Researcher: How does a nanobody hold on to a site where greasy side chains sit among polar and charged ones, across a helix, strands and loops? The target is UPF0102 protein SAMN05192585_1197 from Eubacteriales, or possibly one domain of it.

Target sequence: MRETGNKGEGYAAEYLKNNGYNTLARNYSSRYGEVDIIASKDEFIVFVEVKTRNSRCAYSPREAVDIAKMRKITKTALCYLQEHPSTLQPRFDVIEIVTKANEPFSVLSCDHIINAFDSVL

Starting nanobody: QVQLVESGGGLVQAGGSLRLSCAASRRTSSRYTMAWFRQAPGKEREFVAKIISLLDSTTYGDSVKGRFTISRDNAEYLVYLQMDSLKPEDTAVYYCAAGNVFYTLNTAEEAEYWGQGTQVTVSS

In silico complex, binder last:
Amino acid sequence: MRETGNKGEGYAAEYLKNNGYNTLARNYSSRYGEVDIIASKDEFIVFVEVKTRNSRCAYSPREAVDIAKMRKITKTALCYLQEHPSTLQPRFDVIEIVTKANEPFSVLSCDHIINAFDSVL
Amino acid sequence: QVQLVESGGGLVQAGGSLRLSCAASRRTSSRYTMAWFRQAPGKEREFVAKIISLLDSTTYGDSVKGRFTISRDNAEYLVYLQMDSLKPEDTAVYYCAAGNVFYTLNTAEEAEYWGQGTQVTVSS
Repeated sequence: MRETGNKGEGYAAEYLKNNGYNTLARNYSSRYGEVDIIASKDEFIVFVEVKTRNSRCAYSPREAVDIAKMRKITKTALCYLQEHPSTLQPRFDVIEIVTKANEPFSVLSCDHIINAFDSVL
Repeated sequence: QVQLVESGGGLVQAGGSLRLSCAASRRTSSRYTMAWFRQAPGKEREFVAKIISLLDSTTYGDSVKGRFTISRDNAEYLVYLQMDSLKPEDTAVYYCAAGNVFYTLNTAEEAEYWGQGTQVTVSS
């Protein structure tokens, strides 16, 4: 169990809830990969990747999701939508959380990058 | 724009087999779910089978499970429907369909493109 990653994901889920998102699933797995949070808001169904980093590492707070990861997330989203049909428009977001190093879980920043990437089919 | 053309329909005795083909005007593997629907006289189009190539996934309607097999060619221009153990109630016009891969394509309303259809008649 990744305790810091689990706490980062929990923080991101609460952040989304506080910003009007309805959480549909967490830690959804397929044989292709995982999606950390699936949520809806307005006309969108949103597949969210959560990145948690401590402050010791953060000169560049944003790390791109590479094409291979984007494809895994896309395939996992398709699996979800086959099991849970939706008429909402798919969207892929990233939430980046920076925490204090060497302390109990403490968030320094939370950055929600809407439309972080397009589906990789 | 995707154009779909079905072939392989015809008359067959109950218990027999037919293979339908659907030719697509371009490769369909990544953007589309491909499906077969059928329409018997006086009825609405009924889902028969679908294939999602990106997920290596096939799904069948309850009335055809175990008797029909959907497949595709390696170049992904052709979709097949192998129909075995045919029954008179399988008599219908069979349609090839394509829909956005993000939708299930379990209903005709979800299809973006349709072929013209091919008649299958199963005599008793």

Modeller: All structures and binding effects here are computed, not measured. Numbering runs sequentially along each chain, without an antibody scheme. The binder's CDR2 meets the target's Tyr32 and the helix from Lys75 to Gln82. CDR3 shares that helix and reaches Pro85, Thr87, Pro90, Ser119 and Leu121, while Ser30 of CDR1 also rests against the target's Leu121.

Researcher: Taking the starting nanobody as the working design, what does p.Leu55Trp+p.Thr104Ser do to binding?

Modeller: Predicted binding becomes much weaker. In the working design, Leu55 of CDR2 nestles among the target's Tyr32, Lys75, Leu78 and Cys79, and Thr104 of CDR3 lies against Gln82 and Pro85. The mutant has no reliable pose. Tryptophan may be too bulky, or serine may miss threonine's methyl group, but the effects cannot be separated.

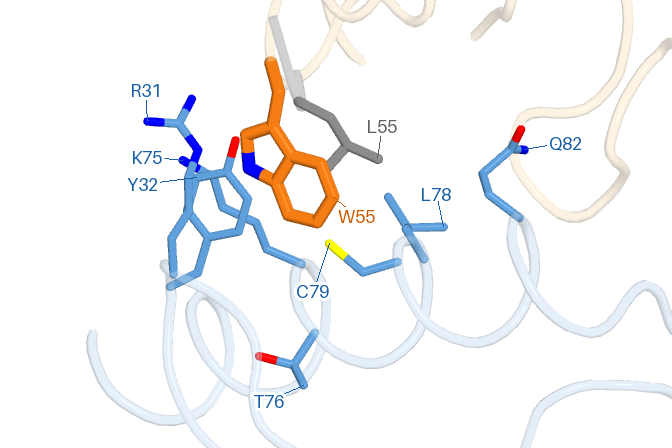
Substitution p.Leu55Trp, laid onto the earlier pose near target Tyr32, Leu78 and Cys79, with the old side chain gray, the new one orange and target residues blue. Throughout, dashed lines are the polar contacts of just the one model drawn; only those that persist from model to model count as bonds in the text.

Researcher: Would p.Ser30Glu+p.Tyr103Gly make the binder worse or better?

Modeller: Worse, by prediction. Glu30 only grazes the target's Leu121, where serine sat snugly. Gly103 in CDR3 makes a backbone hydrogen bond to the target's Gln82 but gives up the ring that lay on Thr87. The binder's Val101 and Phe102 also lose Leu121, suggesting that this edge of the interface loosens.

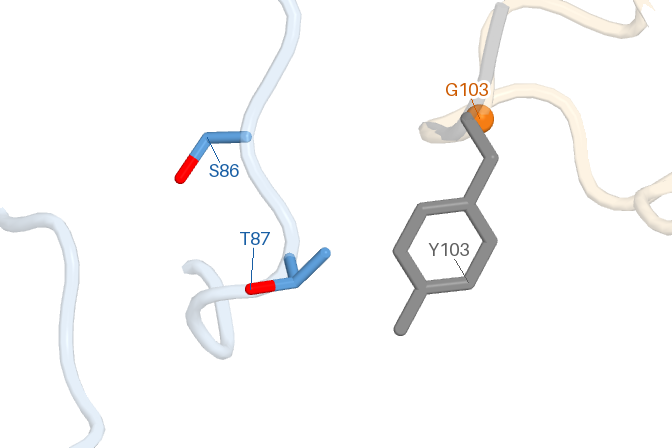
Substitution p.Tyr103Gly beside target Ser86 and Thr87.

Researcher: Does p.Ile52Arg+p.Asp56His+p.Thr104Ser hurt binding?

Modeller: Yes, predicted binding suffers badly, and no trustworthy pose emerges. In CDR2, Ile52 ordinarily leans on the target's Gln82, while Asp56 skims Arg31 and Tyr32. A long, charged arginine may fit poorly in isoleucine's place. Ser104 also appears in the first mutant, but never alone, so its share is unknown.

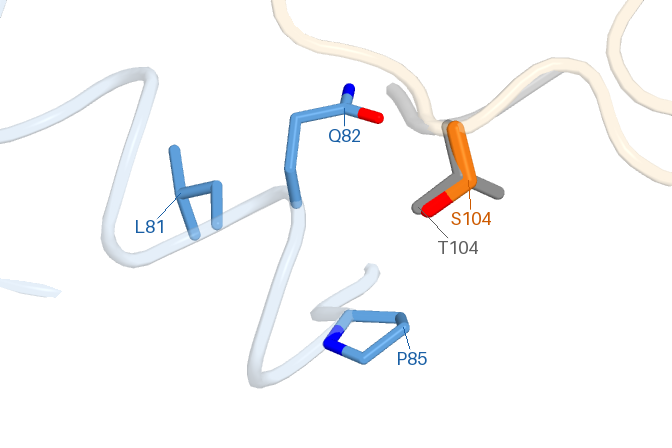
Substitution p.Thr104Ser, laid onto the earlier pose near target Leu81, Gln82 and Pro85.

Researcher: What is the net effect of p.Ser53Glu+p.Asn106Asp+p.Glu110Ser?

Modeller: A predicted gain, and this becomes the working design. Position 53 in CDR2 and positions 106 and 110 in CDR3 make no lasting target contact before or after. Elsewhere, the binder's Tyr103 gains a hydrogen bond to the backbone of the target's Leu88. An indirect effect on loop shape is plausible, though the contacts do not reveal how.

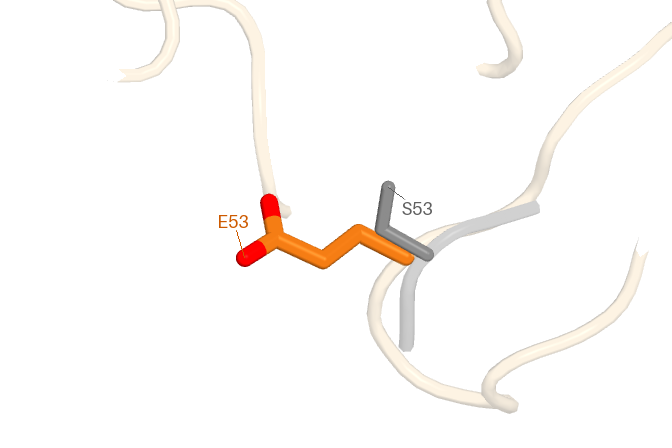
Substitution p.Ser53Glu, with no target residue close enough to draw.

Researcher: What would you anticipate from p.Asp56Glu+p.Val101Thr+p.Phe102Tyr?

Modeller: A steep predicted decline. In CDR3, Phe102 sits among the target's Leu78, Leu81, Pro90, Phe92, Ser119 and Leu121. Tyrosine adds a hydrogen bond to Ser119 but loses Phe92. Thr101 keeps Leu78 and drops Leu121, while Glu56 merely brushes Arg31. The binder's Leu54 picks up Leu78, but Tyr103 loses its bond to Leu88. Added hydroxyls may suit this largely nonpolar patch poorly.

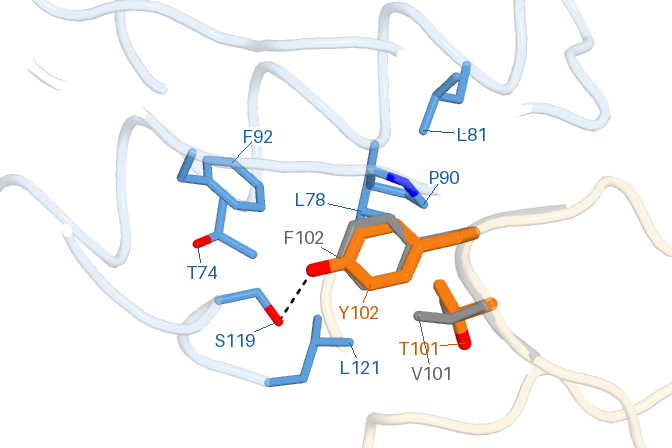
Substitutions p.Phe102Tyr and p.Val101Thr near target Leu78, Phe92, Ser119 and Leu121.

Researcher: Consider p.Asp56Leu+p.Val101Ala+p.Phe102Ser. Does it raise, lower or preserve binding?

Modeller: It lowers predicted binding sharply, leaving no dependable pose. Alanine and serine remove much of the hydrocarbon with which the binder's Val101 and Phe102 cover the target's Leu78 and Leu121. That is a likely cause, although the loss of charge at binder position 56 could contribute.

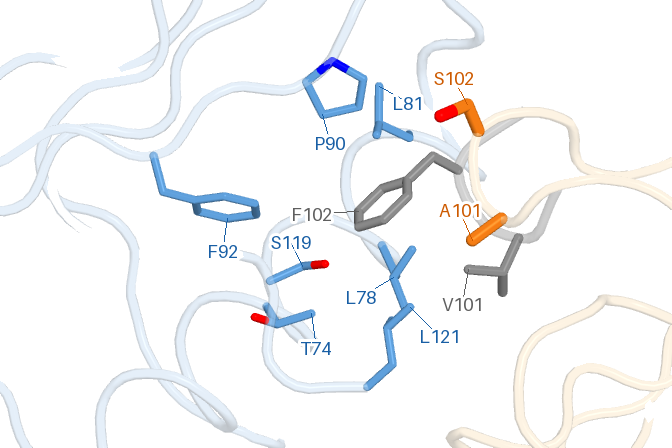
Substitutions p.Phe102Ser and p.Val101Ala, laid onto the earlier pose near target Leu78, Phe92 and Leu121.

Researcher: What consequence does p.Thr104Val have?

Modeller: Predicted binding becomes stronger, so Val104 joins the working design. Threonine by now hydrogen-bonds to the backbone of the target's Leu81 and rests on Pro85. Valine, similar in shape with a methyl replacing the hydroxyl, gives up that bond and fits against both Gln82 and Pro85. Nonpolar contact seems worth more here, perhaps because a hydroxyl must shed water to make its bond.

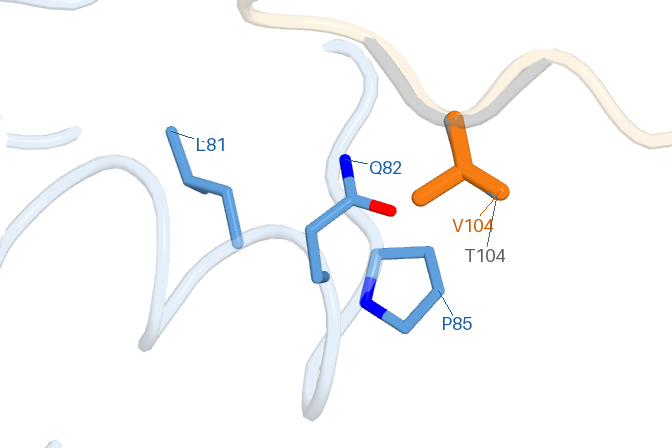
Substitution p.Thr104Val beside target Leu81, Gln82 and Pro85.

Researcher: Would p.Leu55Asp leave the binder better or worse off?

Modeller: Far worse in the prediction, with no credible pose. The backbone of the binder's Leu55 hydrogen-bonds to the target's Arg31 and Tyr32, while its side chain fits among Tyr32, Lys75, Leu78 and Cys79. Aspartate probably pays heavily for burying a charge there, despite the nearby lysine. This single substitution shows that the side chain matters.

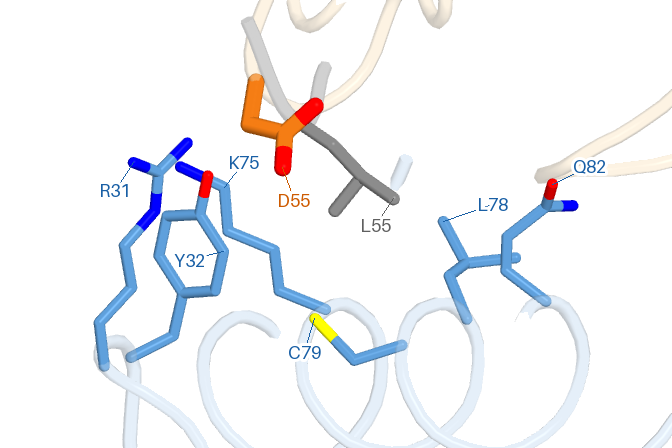
Substitution p.Leu55Asp, laid onto the earlier pose near target Tyr32, Lys75, Leu78 and Cys79.

Researcher: Does binding suffer with p.Leu55Met+p.Asp56Asn+p.Tyr103Phe?

Modeller: Yes, the predicted loss is large. Met55 retains the backbone bonds and contact with the target's Leu78 and Cys79, but trades packing against Tyr32 and Lys75 for Gln82. Asn56 just skims Arg31. Phe103 still lies on Thr87 but, lacking the hydroxyl, loses the bond to Leu88. Each substitution looks mild, and none can be singled out.

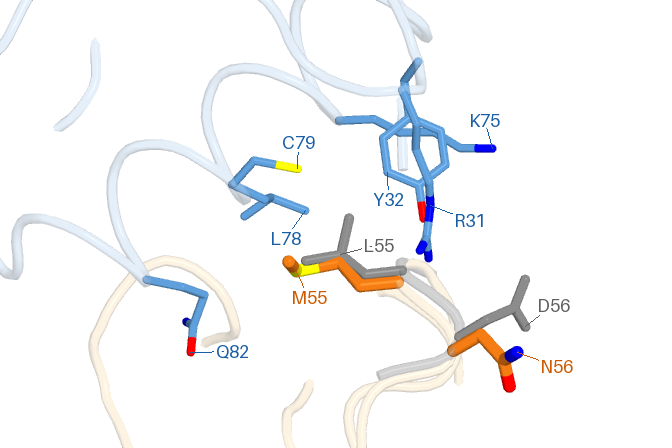
Substitutions p.Leu55Met and p.Asp56Asn near target Arg31, Tyr32, Leu78 and Gln82.

Researcher: On balance, what comes of p.Val101Pro+p.Val104Thr?

Modeller: A large net loss in predicted binding. Pro101 keeps the target's Leu78 and Leu121 and adds a backbone hydrogen bond to Gln82. Thr104 holds Pro85 but loses Gln82, and the binder's Ser30 leaves Leu121. Undoing the favorable valine at 104 probably costs something, and proline may also constrain CDR3 awkwardly.

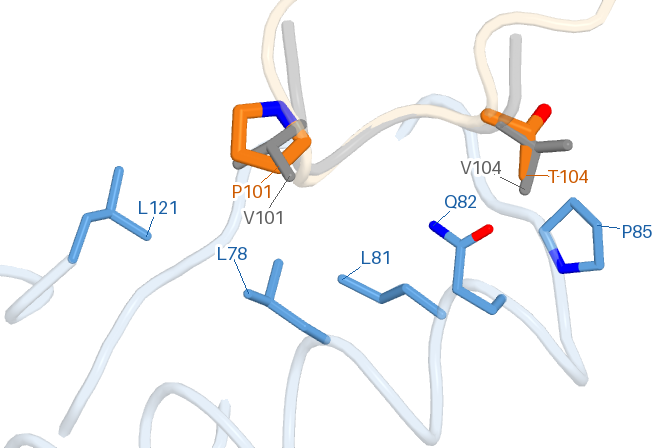
Substitutions p.Val101Pro and p.Val104Thr near target Leu78, Gln82, Pro85 and Leu121.

Researcher: What do you expect from p.Leu54Ala+p.Phe102Met+p.Tyr103Glu?

Modeller: A marked decline in modelled binding. Ala54 in CDR2 retains the target's Leu121 but no longer reaches Lys75. Met102 keeps Leu78, Pro90 and Phe92 while losing Leu81, Ser119 and Leu121. Glu103 gives up Thr87 and the Leu88 bond, and hardly meets Gln82. Thinner coverage at all three positions is the likely explanation.

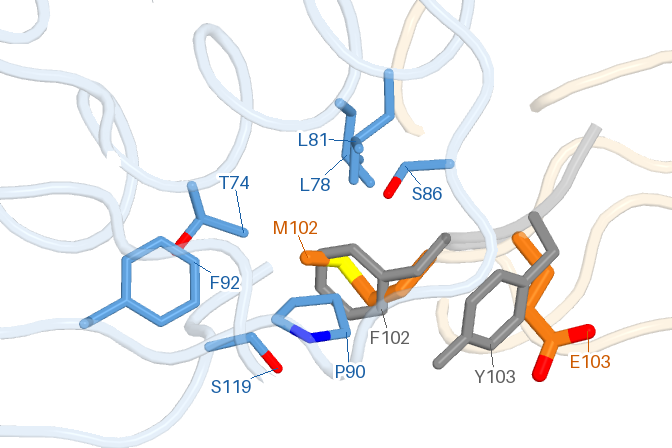
Substitutions p.Phe102Met and p.Tyr103Glu near target Leu78, Ser86, Pro90 and Phe92.

Researcher: Consider p.Glu53Ser. Does binding rise, fall or hold?

Modeller: It is predicted to hold about level, and the working design keeps Glu53. Neither side chain makes a steady target contact. This reversion suggests that the earlier gain from three substitutions owes more to the binder's Asp106, Ser110 or both.

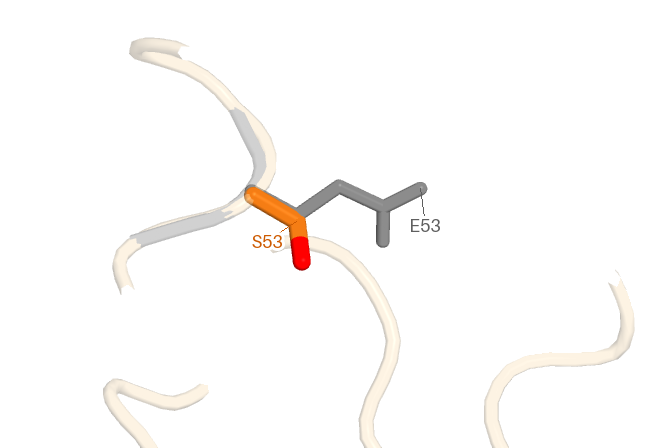
Substitution p.Glu53Ser, with no target residue near enough to show.

Researcher: How does p.Phe102Val affect binding?

Modeller: Predicted binding becomes much weaker, and the pose is uncertain. Valine is nonpolar, but presumably too short to span the target's Leu78, Leu81, Pro90, Phe92, Ser119 and Leu121 as the phenyl ring does. Greasiness alone appears insufficient at this position.

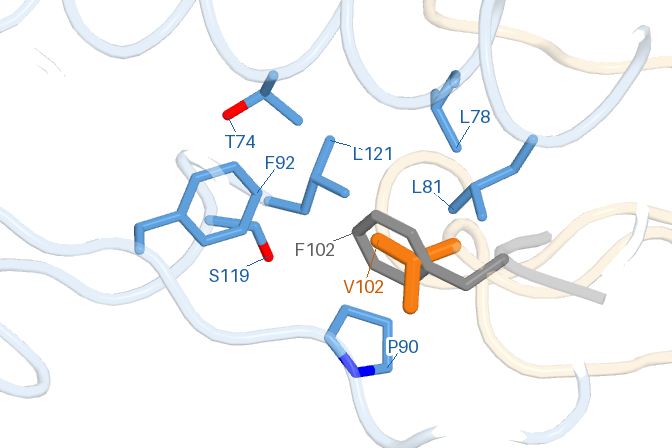
Substitution p.Phe102Val near target Leu78, Leu81, Pro90 and Phe92.

Researcher: Would p.Leu54Ile+p.Asp56Ile+p.Phe102Met make it a worse binder or a better one?

Modeller: Much worse, as modelled. Ile54 loses the target's Lys75 and Leu121 and only brushes Leu78, while Ile56 has no lasting contact. Met102 keeps just Leu78, and the binder's Tyr103 loses its bond to Leu88. Flexible methionine may anchor CDR3 less well than a rigid ring, though three substitutions leave the cause open.

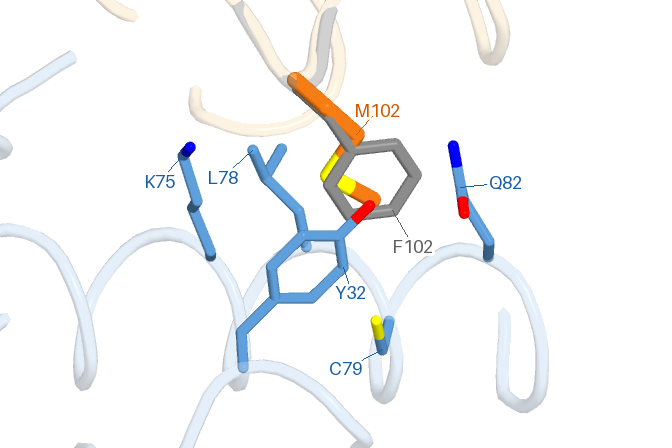
Substitution p.Phe102Met, with the old binder laid onto the new pose, near target Tyr32, Lys75, Leu78 and Gln82.

Researcher: Does p.Leu54Ile+p.Gly99Arg hurt binding?

Modeller: No, it is predicted to help, and both substitutions enter the working design. With the binder's Phe102 and Asp56 in place, Ile54 keeps the target's Lys75 and Leu121 and adds Leu78, so its branching may fit the helix better than leucine's. Position 99 in CDR3 makes no steady contact as glycine or arginine, but could influence the loop. Neither substitution can take sole credit.

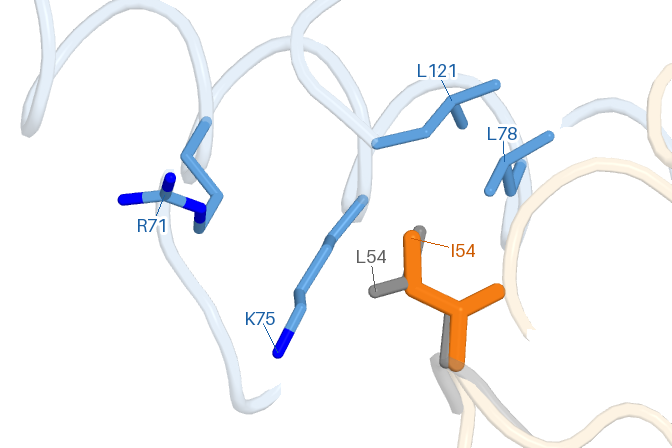
Substitution p.Leu54Ile near target Lys75, Leu78 and Leu121.

Researcher: What is the net result of p.Phe102Gln?

Modeller: A predicted loss. Of the ring's partners on the target, glutamine keeps only Pro90, as might be expected of a polar amide on a greasy surface. The binder's Val101 and Tyr103 gain backbone hydrogen bonds to Gln82, but Tyr103 loses Thr87 and Leu88. Those new bonds may explain why the decline is milder than with valine.

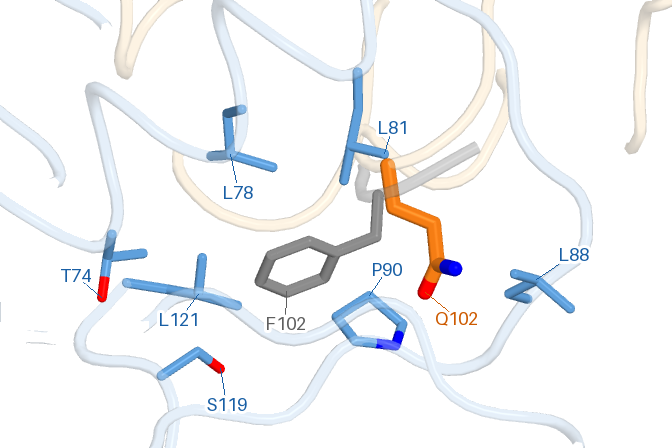
Substitution p.Phe102Gln near target Leu78, Leu81, Pro90 and Leu121.

Researcher: Which design comes out best overall?

Modeller: The one carrying p.Ser53Glu+p.Leu54Ile+p.Gly99Arg+p.Thr104Val+p.Asn106Asp+p.Glu110Ser. It is predicted to bind far better than the starting nanobody, with a confidently modelled interface.

Final sequence: QVQLVESGGGLVQAGGSLRLSCAASRRTSSRYTMAWFRQAPGKEREFVAKIIEILDSTTYGDSVKGRFTISRDNAEYLVYLQMDSLKPEDTAVYYCAARNVFYVLDTAESAEYWGQGTQVTVSS

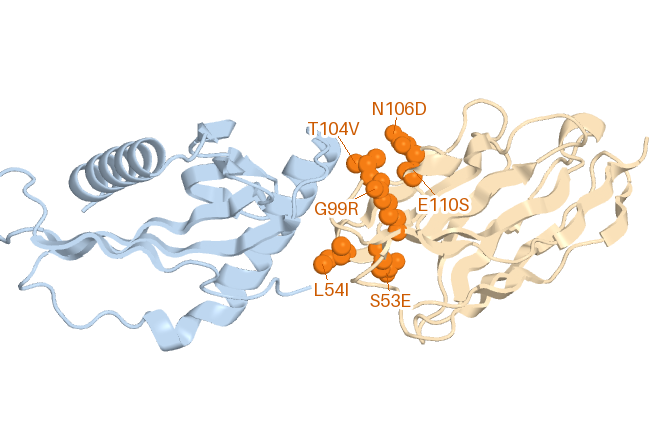
The whole final complex, with the target pale blue, the binder pale orange and side chains that differ from the start as orange spheres.

Researcher: So what does this target want from a binder?

Modeller: The predictions favor well-fitted nonpolar side chains around the target's Leu78. The clearest anchors are the binder's Phe102, which reaches across to Pro90, Phe92 and Leu121, and Leu55, which lies against Tyr32 and Leu78 while its backbone bonds to Arg31 and Tyr32. Valine is favored over threonine at binder position 104, beside the target's Gln82 and Pro85.

With less certainty, since their substitutions come in groups, the predictions favor the binder's Ile54 and Val101 against Leu78, Ile52 against Gln82, a small Ser30 beside Leu121, and Tyr103 for its ring on Thr87 and its bond to the Leu88 backbone. Binder positions 99, 106 and 110 may help indirectly.

They disfavor a negative charge at binder position 55, a smaller or polar side chain at 102, and giving up close packing for an extra hydrogen bond.